# Fitting a helical minibinder to a perlucin-like protein

The surface covered by this binder, on the perlucin-like protein of the clam Mya arenaria, consisted mostly of loops, with exposed aromatic side chains bordered by polar and charged ones. All structures and binding changes here were computed from predicted interfaces, not measured.

Target sequence: MNNIFGLLLLFMTLTGCWATNCQDNFLAFHGSCYLFGDIQLSFYEAEHYCNQHDAHLVHVDDSLEGDFLKEHLRHLKPFDLWWMGLTDEIAEGHFVWTDDNTPAQYTDWHASQPNGGVEDCVVFAAYFGFQWGDLDCTAKENFICEIQSGEAEVVG

Starting binder, 93 residues: QTIFERFEKHEAKAAAEAASSGSSSSSSSKAIKAKALLALMEENMKDVADKLSKKDLREFARESKELQEEFLEGESIEEILEQLDKLLKKAMQ

Computed backbone of the complex, before any changes:
């Protein structure tokens, strides 16, 4: 009755296909899919928007991802600011990624940033060459949603 | 250096890059100027990044974007550079 080998093979092929393809309007890079939201929203409105697309605000893991995003933003909208999924709202000075609540290890802060205070949410900022700065979370800015590869999603 | 001299340096660089790529000459003048203007505006943003509050930096970027759009819509480069110079001088006060 139980055909567990067939089910495992079907499950692996489905998740593998999902991890290699991006839905319409998402850009693929190194196993992730990115949506560049060109409607200006507050940080939490942007987070909600990404969640409605089964995504999260972008989580930048390393300089390869960071450099790809910066160069893409420079060509896409050279004067704009873009929310990422990073905030110190829970504990001032301690920035965590909102998708998995892990502390940021890789960062690309502009030399003067973060400068603390009431600015708790993080953008790629055109005026910093798309290095990172913190802003008031109520500011209306563009944003980047990410769907990561199914590597962590492959659970039976 | 005046903003015009700074622009001319970027224009010369953009023209050299276009020549090496074999681009059509009929579209090259406005496209070259647009590329040079963007490079100048990026340079200006770098120059003001540590002199303005983030609120004022957001406004500076927004105003620069509007000037780029005016150029693309047909405004003369001379008028755009005059307005960009005023914007930059205000920011550097």
């Amino acid at each position: 009755m139980n055909n567990i080998f067939g089910l495992l093979l079907l499950f692996m092929t489905l998740t593998g296909c999902w991890a290699t393809n991006c839905q319409d309007n998402f850009l693929a890079f190194h196993g992730s899919c990115y949506l560049f939201g060109d409607i200006q929203l507050s940080f939490y409105e942007a987070e909600h928007y990404c969640n409605q697309h089964d995504a999260h605000l972008v989580h930048v893991d390393d300089s390869l991802e960071g450099d790809f995003l910066k160069e893409h933003l420079r060509h896409l909208k050279p004067f704009d600011l873009w929310w990422m999924g990073l905030t110190d709202e829970i504990a001032e000075g301690h920035f965590v990624w909102t998708d998995d609540n892990t502390p940021a290890q890789y960062t690309d802060w502009h030399a003067s940033q973060p400068n603390g205070g009431v600015e708790d949410c993080v953008v790629f900022a055109a005026y910093f060459g798309f290095q990172w700065g913190d802003l008031d979370c109520t500011a209306k800015e563009n944003f980047i949603c990410e769907i990561q590869s199914g590597e962590a999603e492959v659970v039976g | 250096q005046t903003i015009f001299e700074r622009f001319e340096k970027h224009e010369a660089k953009a023209a050299a890059e276009a020549a090496s790529s074999g681009s059509s000459s009929s579209s090259s003048s406005k496209a070259i100027k647009a590329k040079a203007l963007l490079a100048l505006m990026e340079e200006n943003m770098k120059d003001v990044a540590d002199k303005l509050s983030k609120k004022d930096l957001r406004e500076f970027a927004r105003e620069s974007k509007e000037l780029q759009e005016e150029f693309l819509e047909g405004e003369s480069i001379e008028e755009i550079l005059e307005q960009l110079d005023k914007l930059l001088k205000k920011a550097m006060q």

The binder made contact through helices 2 and 3 and the loop between them. Its L38, M41, M45, S64, K65 and Q68 surrounded target F79, while its M45, A49, L57 and R58 covered the target pair Y127 and F128. Every replacement below was made in the binder, starting from the parent, meaning the best design at that point.

## The loop and helix 3 opposite target Y127 and F128

The binder bearing D50→F and L57→Y was predicted to fall far short of the parent. D50, in the loop, had hydrogen-bonded to target H110, and L57, in helix 3, had rested against target Y127 and F128. Phenylalanine cannot make that bond and tyrosine may have crowded the rings, but the mutant had no reliable pose to confirm either idea.

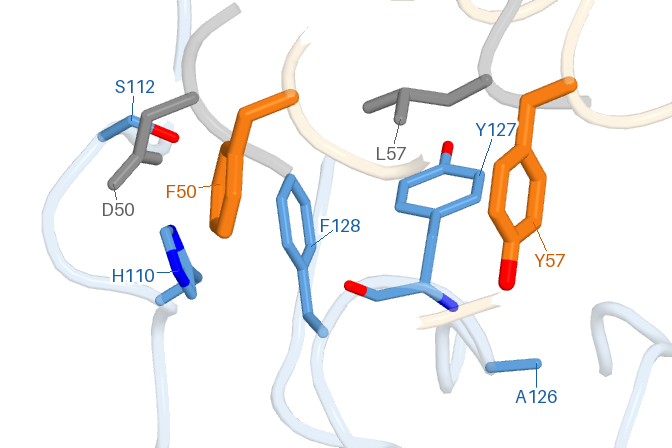
L57→Y and D50→F near target H110, Y127 and F128, with old side chains gray, new ones orange and target residues blue. Dashes in these pictures mark polar contacts in a single prediction; the text counts only contacts that most of the models share.

With the parent as the baseline, L38→T, K54→L and L57→V sharply lowered predicted affinity. L38, in helix 2, had touched target P78 and F79. K54, in helix 3, had formed salt bridges with target E119 and D134 and hydrogen bonds with target Q113, N115 and the D134 backbone. The mutant could not be placed confidently, perhaps because it lost a charge and shortened two hydrophobic side chains at once.

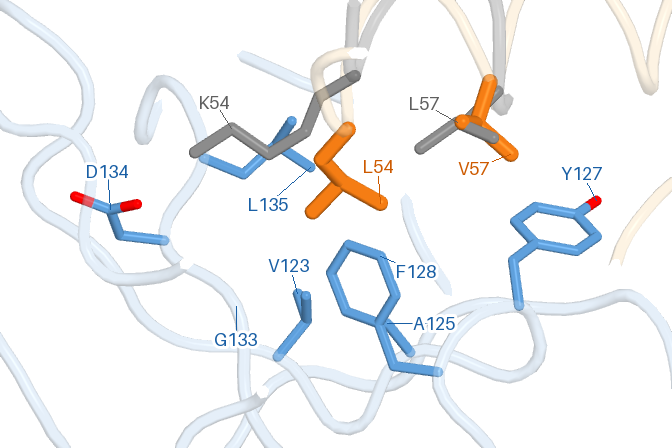
K54→L and L57→V beside target Y127, F128 and D134.

Modelled binding of the E42→Q, K54→F and L57→H mutant trailed the parent badly. E42, in helix 2, had paired with target R74, so this set neutralized two salt-bridging residues while making position 57 more polar. No dependable pose emerged to show the new contacts.

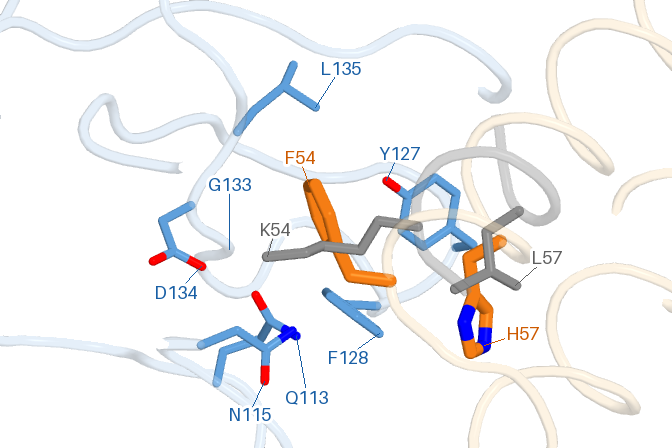
K54→F and L57→H among target Q113, N115, Y127 and F128.

As for L57→I, R58→M and S64→M, the binder ended up with far worse predicted binding. I57 kept target Y127 but lost F128. M58 also kept target Y127, giving up arginine's contact with target L81 and salt bridge to E141, while M64 stayed on target F79. Hydrogen bonds from binder D50 to target H110 and binder K54 to target N115 vanished too, suggesting a shift in how the binder sat.

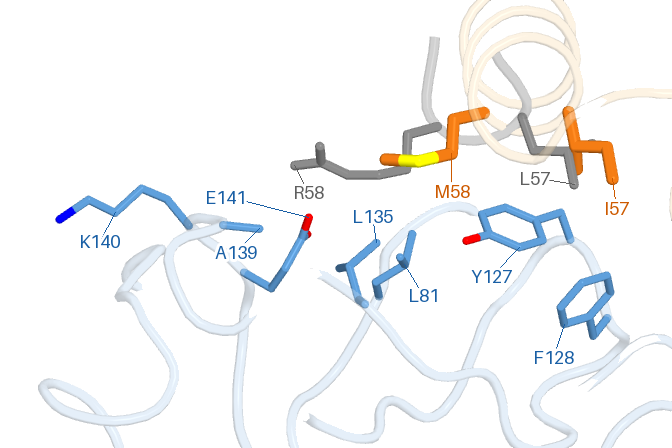
R58→M and L57→I with target L81, Y127, F128 and E141.

## Helix 2 and the polar rim

Next came L38→F, A49→S and D50→R, and predicted affinity worsened greatly. The set put a bulkier residue where L38 had met target P78 and F79, a hydroxyl where A49 had met target F128, and a positive charge where D50 had bonded to target H110. With no trustworthy pose, the cause remained open.

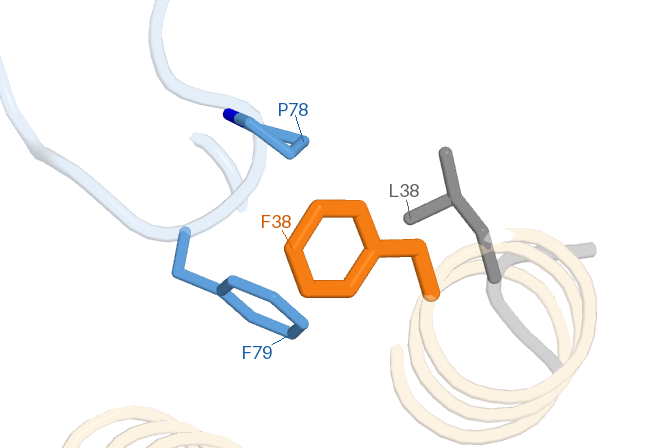
L38→F next to target P78 and F79.

When E42→D, M45→Q and D50→K were introduced into the parent, computed binding weakened severely, and the binder's placement became uncertain. The shorter aspartate may have struggled to reach target R74, and glutamine was a polar substitute for a methionine lying against target F79 and Y127. The loop charge was also reversed again.

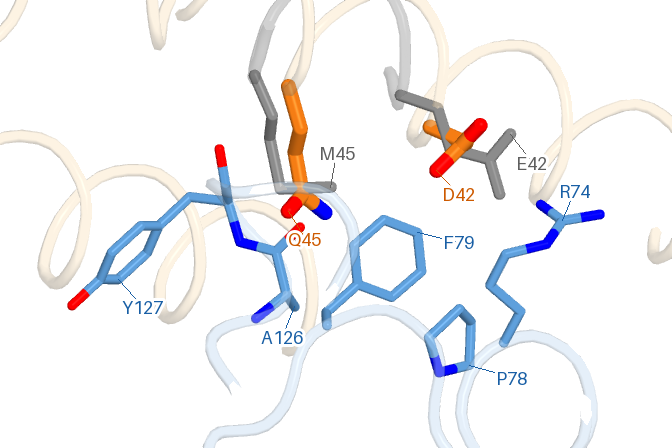
M45→Q and E42→D near target R74, F79 and Y127.

The binder carrying D50→Y, K54→R and K65→Q was predicted to underperform the parent by a wide margin. K65, in helix 3, had lain against target F79 and paired with target D80, though close to the like-charged target K77. Glutamine removed attraction and repulsion alike. Position 54 stayed positive and position 50 lost its carboxylate, but no convincing pose showed what mattered.

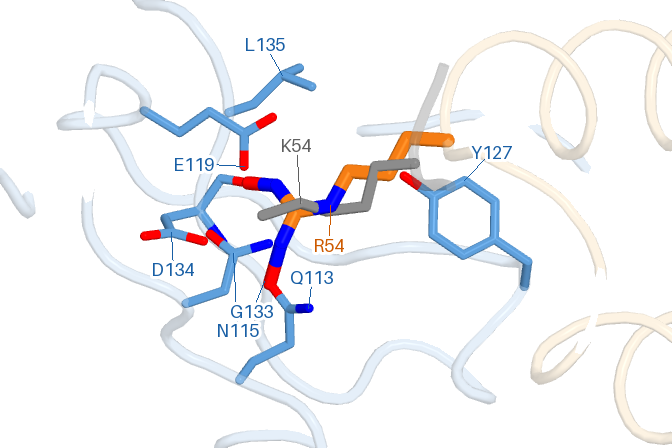
K54→R among target Q113, N115, E119 and D134.

Relative to the parent, E42→Q, A49→Y and K54→V cut expected affinity steeply. Two salt-bridging charges were gone, and a large ring replaced the methyl group beside target F128. Crowding was plausible, although the complex could not be modelled with confidence.

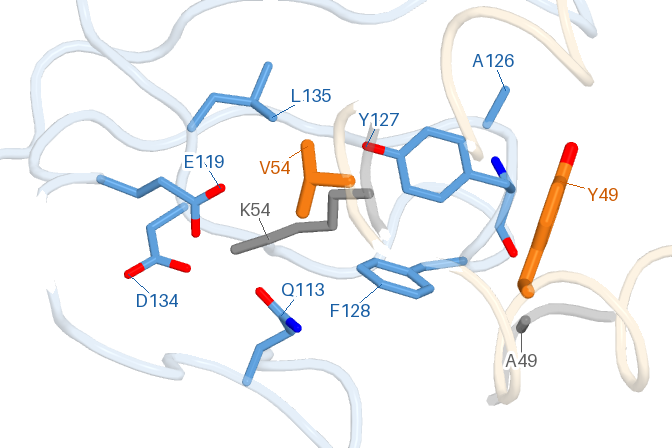
K54→V and A49→Y, laid onto the parent's pose, near target E119, F128 and D134.

## Helix 3 across target F79, L81 and Y127

Predicted binding of the R58→I and Q68→Y mutant surpassed the parent's. I58 retained contact with target L81 and Y127 without the salt bridge to E141, and Y68, further along helix 3, met target F79 as glutamine had. A compact hydrophobe and an aromatic ring probably suited these nonpolar neighbors, though neither was tested alone. Elsewhere, binder M45 left target F79, and binder K54 shifted its packing from target Q113 to E119. This mutant became the parent.

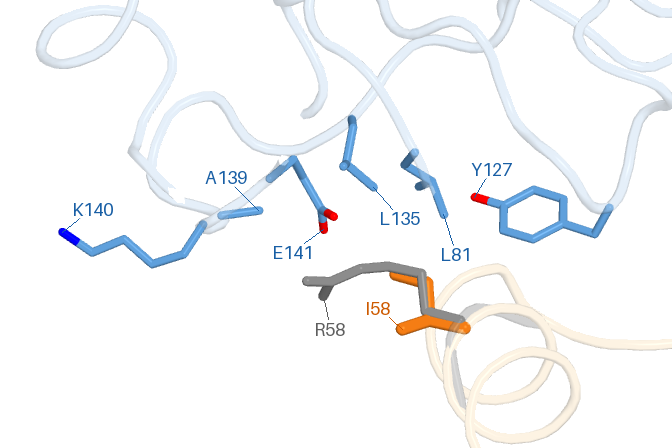
R58→I beside target L81, Y127 and E141.

With L57→K, I58→M and Y68→L, the binder came out binding far worse in the prediction and had no credible pose. Putting a charge against target Y127 and F128 may have been costly, but both newly adopted residues were replaced as well.

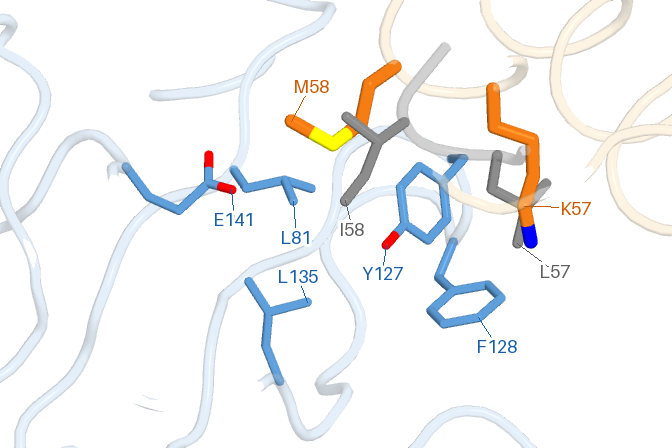
I58→M and L57→K near target L81, Y127 and F128.

Then came A49→L, L57→V and A61→V, and modelled affinity worsened. L49 reached target Y127 as well as F128, and V61 met target F79 and Y127, where alanine had only grazed F79. However, V57 lost target F128, and binder M45, D50 and I58 lost target A126, H110 and L81, respectively. The added bulk may have displaced useful contacts.

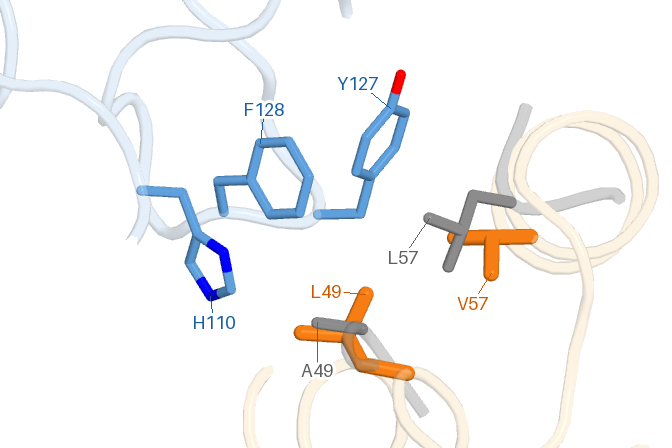
A49→L and L57→V with target H110, Y127 and F128.

When K54→Q, I58→W and Y68→W entered the parent, predicted binding was greatly weakened. Q54 kept hydrogen bonds to target Q113 and the D134 backbone and gained contact with target Y127 and L135, but lost the salt bridges and the bond to target N115. Both tryptophans kept their predecessors' partners, so the contacts did not clearly explain so large a drop.

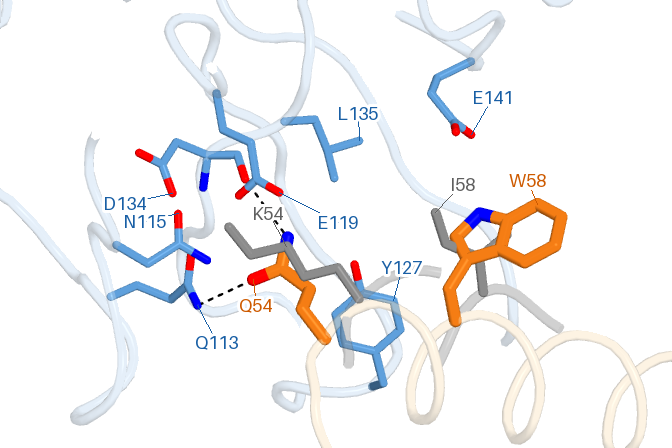
K54→Q and I58→W among target Q113, E119, Y127 and D134.

The binder bearing L38→I, K54→P and L57→N was predicted to perform like the parent, which was retained. I38 still met target P78 and F79, but P54 gave up lysine's polar network and N57 lost target F128. New contacts from binder M45, A49 and I58 to target F79, Y127 and L135, respectively, may have compensated. The lysine network was apparently dispensable in this combination.

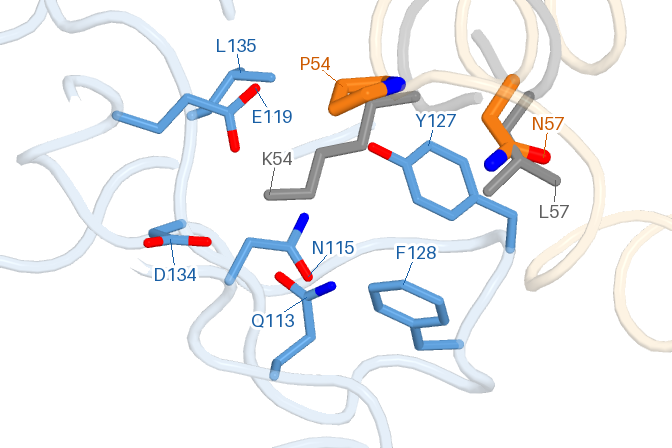
K54→P and L57→N near target E119, Y127, F128 and L135.

Against the parent as baseline, K13→R, K54→T and S64→L raised predicted affinity. Position 13, in helix 1, had no steady target contact before or after. T54 only brushed target N115, Y127 and L135, while L64 took over serine's contact with target F79. Leucine plausibly covered that ring better, and lysine's bonds may not have repaid the cost of shedding its water, but the effects were not separated. All three replacements were carried forward.

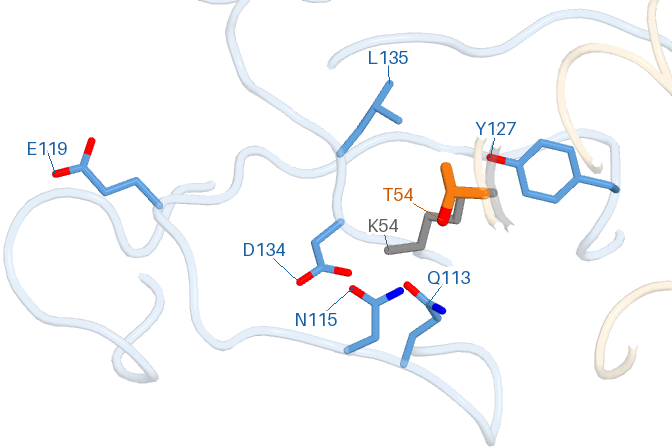
K54→T beside target N115, E119, Y127 and L135.

Computed binding of the L57→I and I58→M mutant fell far below the new parent's. I57 again lost target F128, M58 exchanged target L81 for L135, and binder M45 lost target A126. Both new residues were hydrophobic and still touched target Y127, suggesting that shape mattered here too.

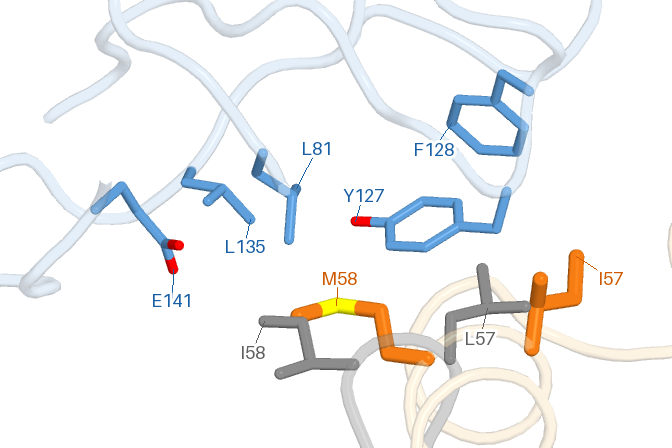
I58→M and L57→I with target L81, Y127, F128 and L135.

As for I58→V, K65→R and Y68→F, the binder was expected to bind about as well as before, and the parent stayed. V58 lost target L81 but kept Y127. R65 preserved the contact with target F79 and salt bridge to D80 without sitting close to target K77. F68 remained on target F79, hinting that tyrosine's ring mattered more than its hydroxyl.

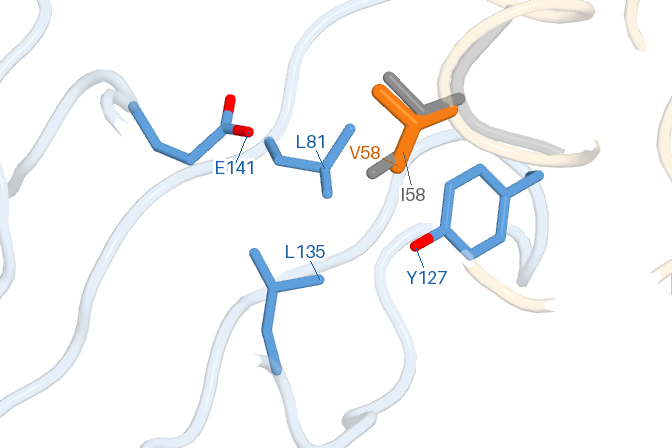
I58→V near target L81 and Y127.

L57→Y, I58→V and K65→W followed, and predicted affinity worsened drastically, with no reliable pose. Valine at 58 had just been tolerated, so suspicion fell on the larger residue facing target Y127 and F128 and on removing the partner of target D80.

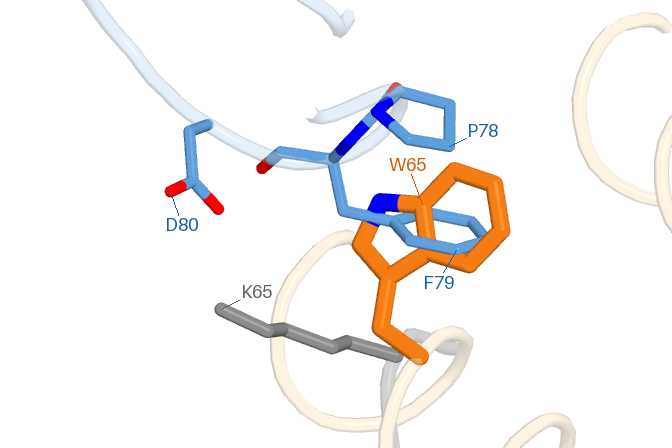
K65→W, laid onto the parent's pose, beside target P78, F79 and D80.

## The whole interface

The best design overall carried K13→R, K54→T, R58→I, S64→L and Q68→Y. Its interface was modelled confidently, and it was predicted to bind better than the starting binder.

Final sequence: QTIFERFEKHEARAAAEAASSGSSSSSSSKAIKAKALLALMEENMKDVADKLSTKDLIEFARELKELYEEFLEGESIEEILEQLDKLLKKAMQ

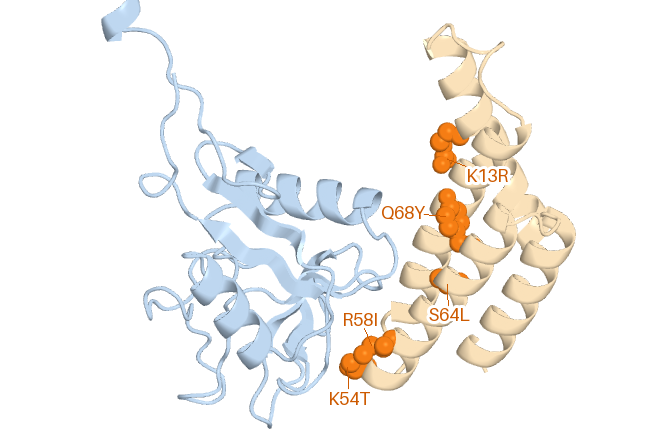
The final complex, with the target pale blue, the binder pale orange and side chains that differ from the start as orange spheres.

The predictions favored nonpolar cover over two aromatic patches. Around target F79, that meant binder L38, M41 and L64, plus tyrosine or phenylalanine at 68. Around target Y127 and F128, it meant binder M45, a small A49, leucine at 57 and a compact branched residue at 58. At the rim, the favored designs kept binder E42 opposite target R74, binder D50 opposite target H110, and lysine or arginine at 65 opposite target D80. Binder positions 54 and 58 did not need their salt bridges.

The predictions disfavored mutants with methionine or tryptophan at 58, hydrophobic leucine, valine or phenylalanine at 54, added bulk at 49, or any replacement tried at 42 or 50. Every mutant that replaced L57 also fared worse, except the one with asparagine. Because replacements always came in groups, each of these preferences was inferred from combinations.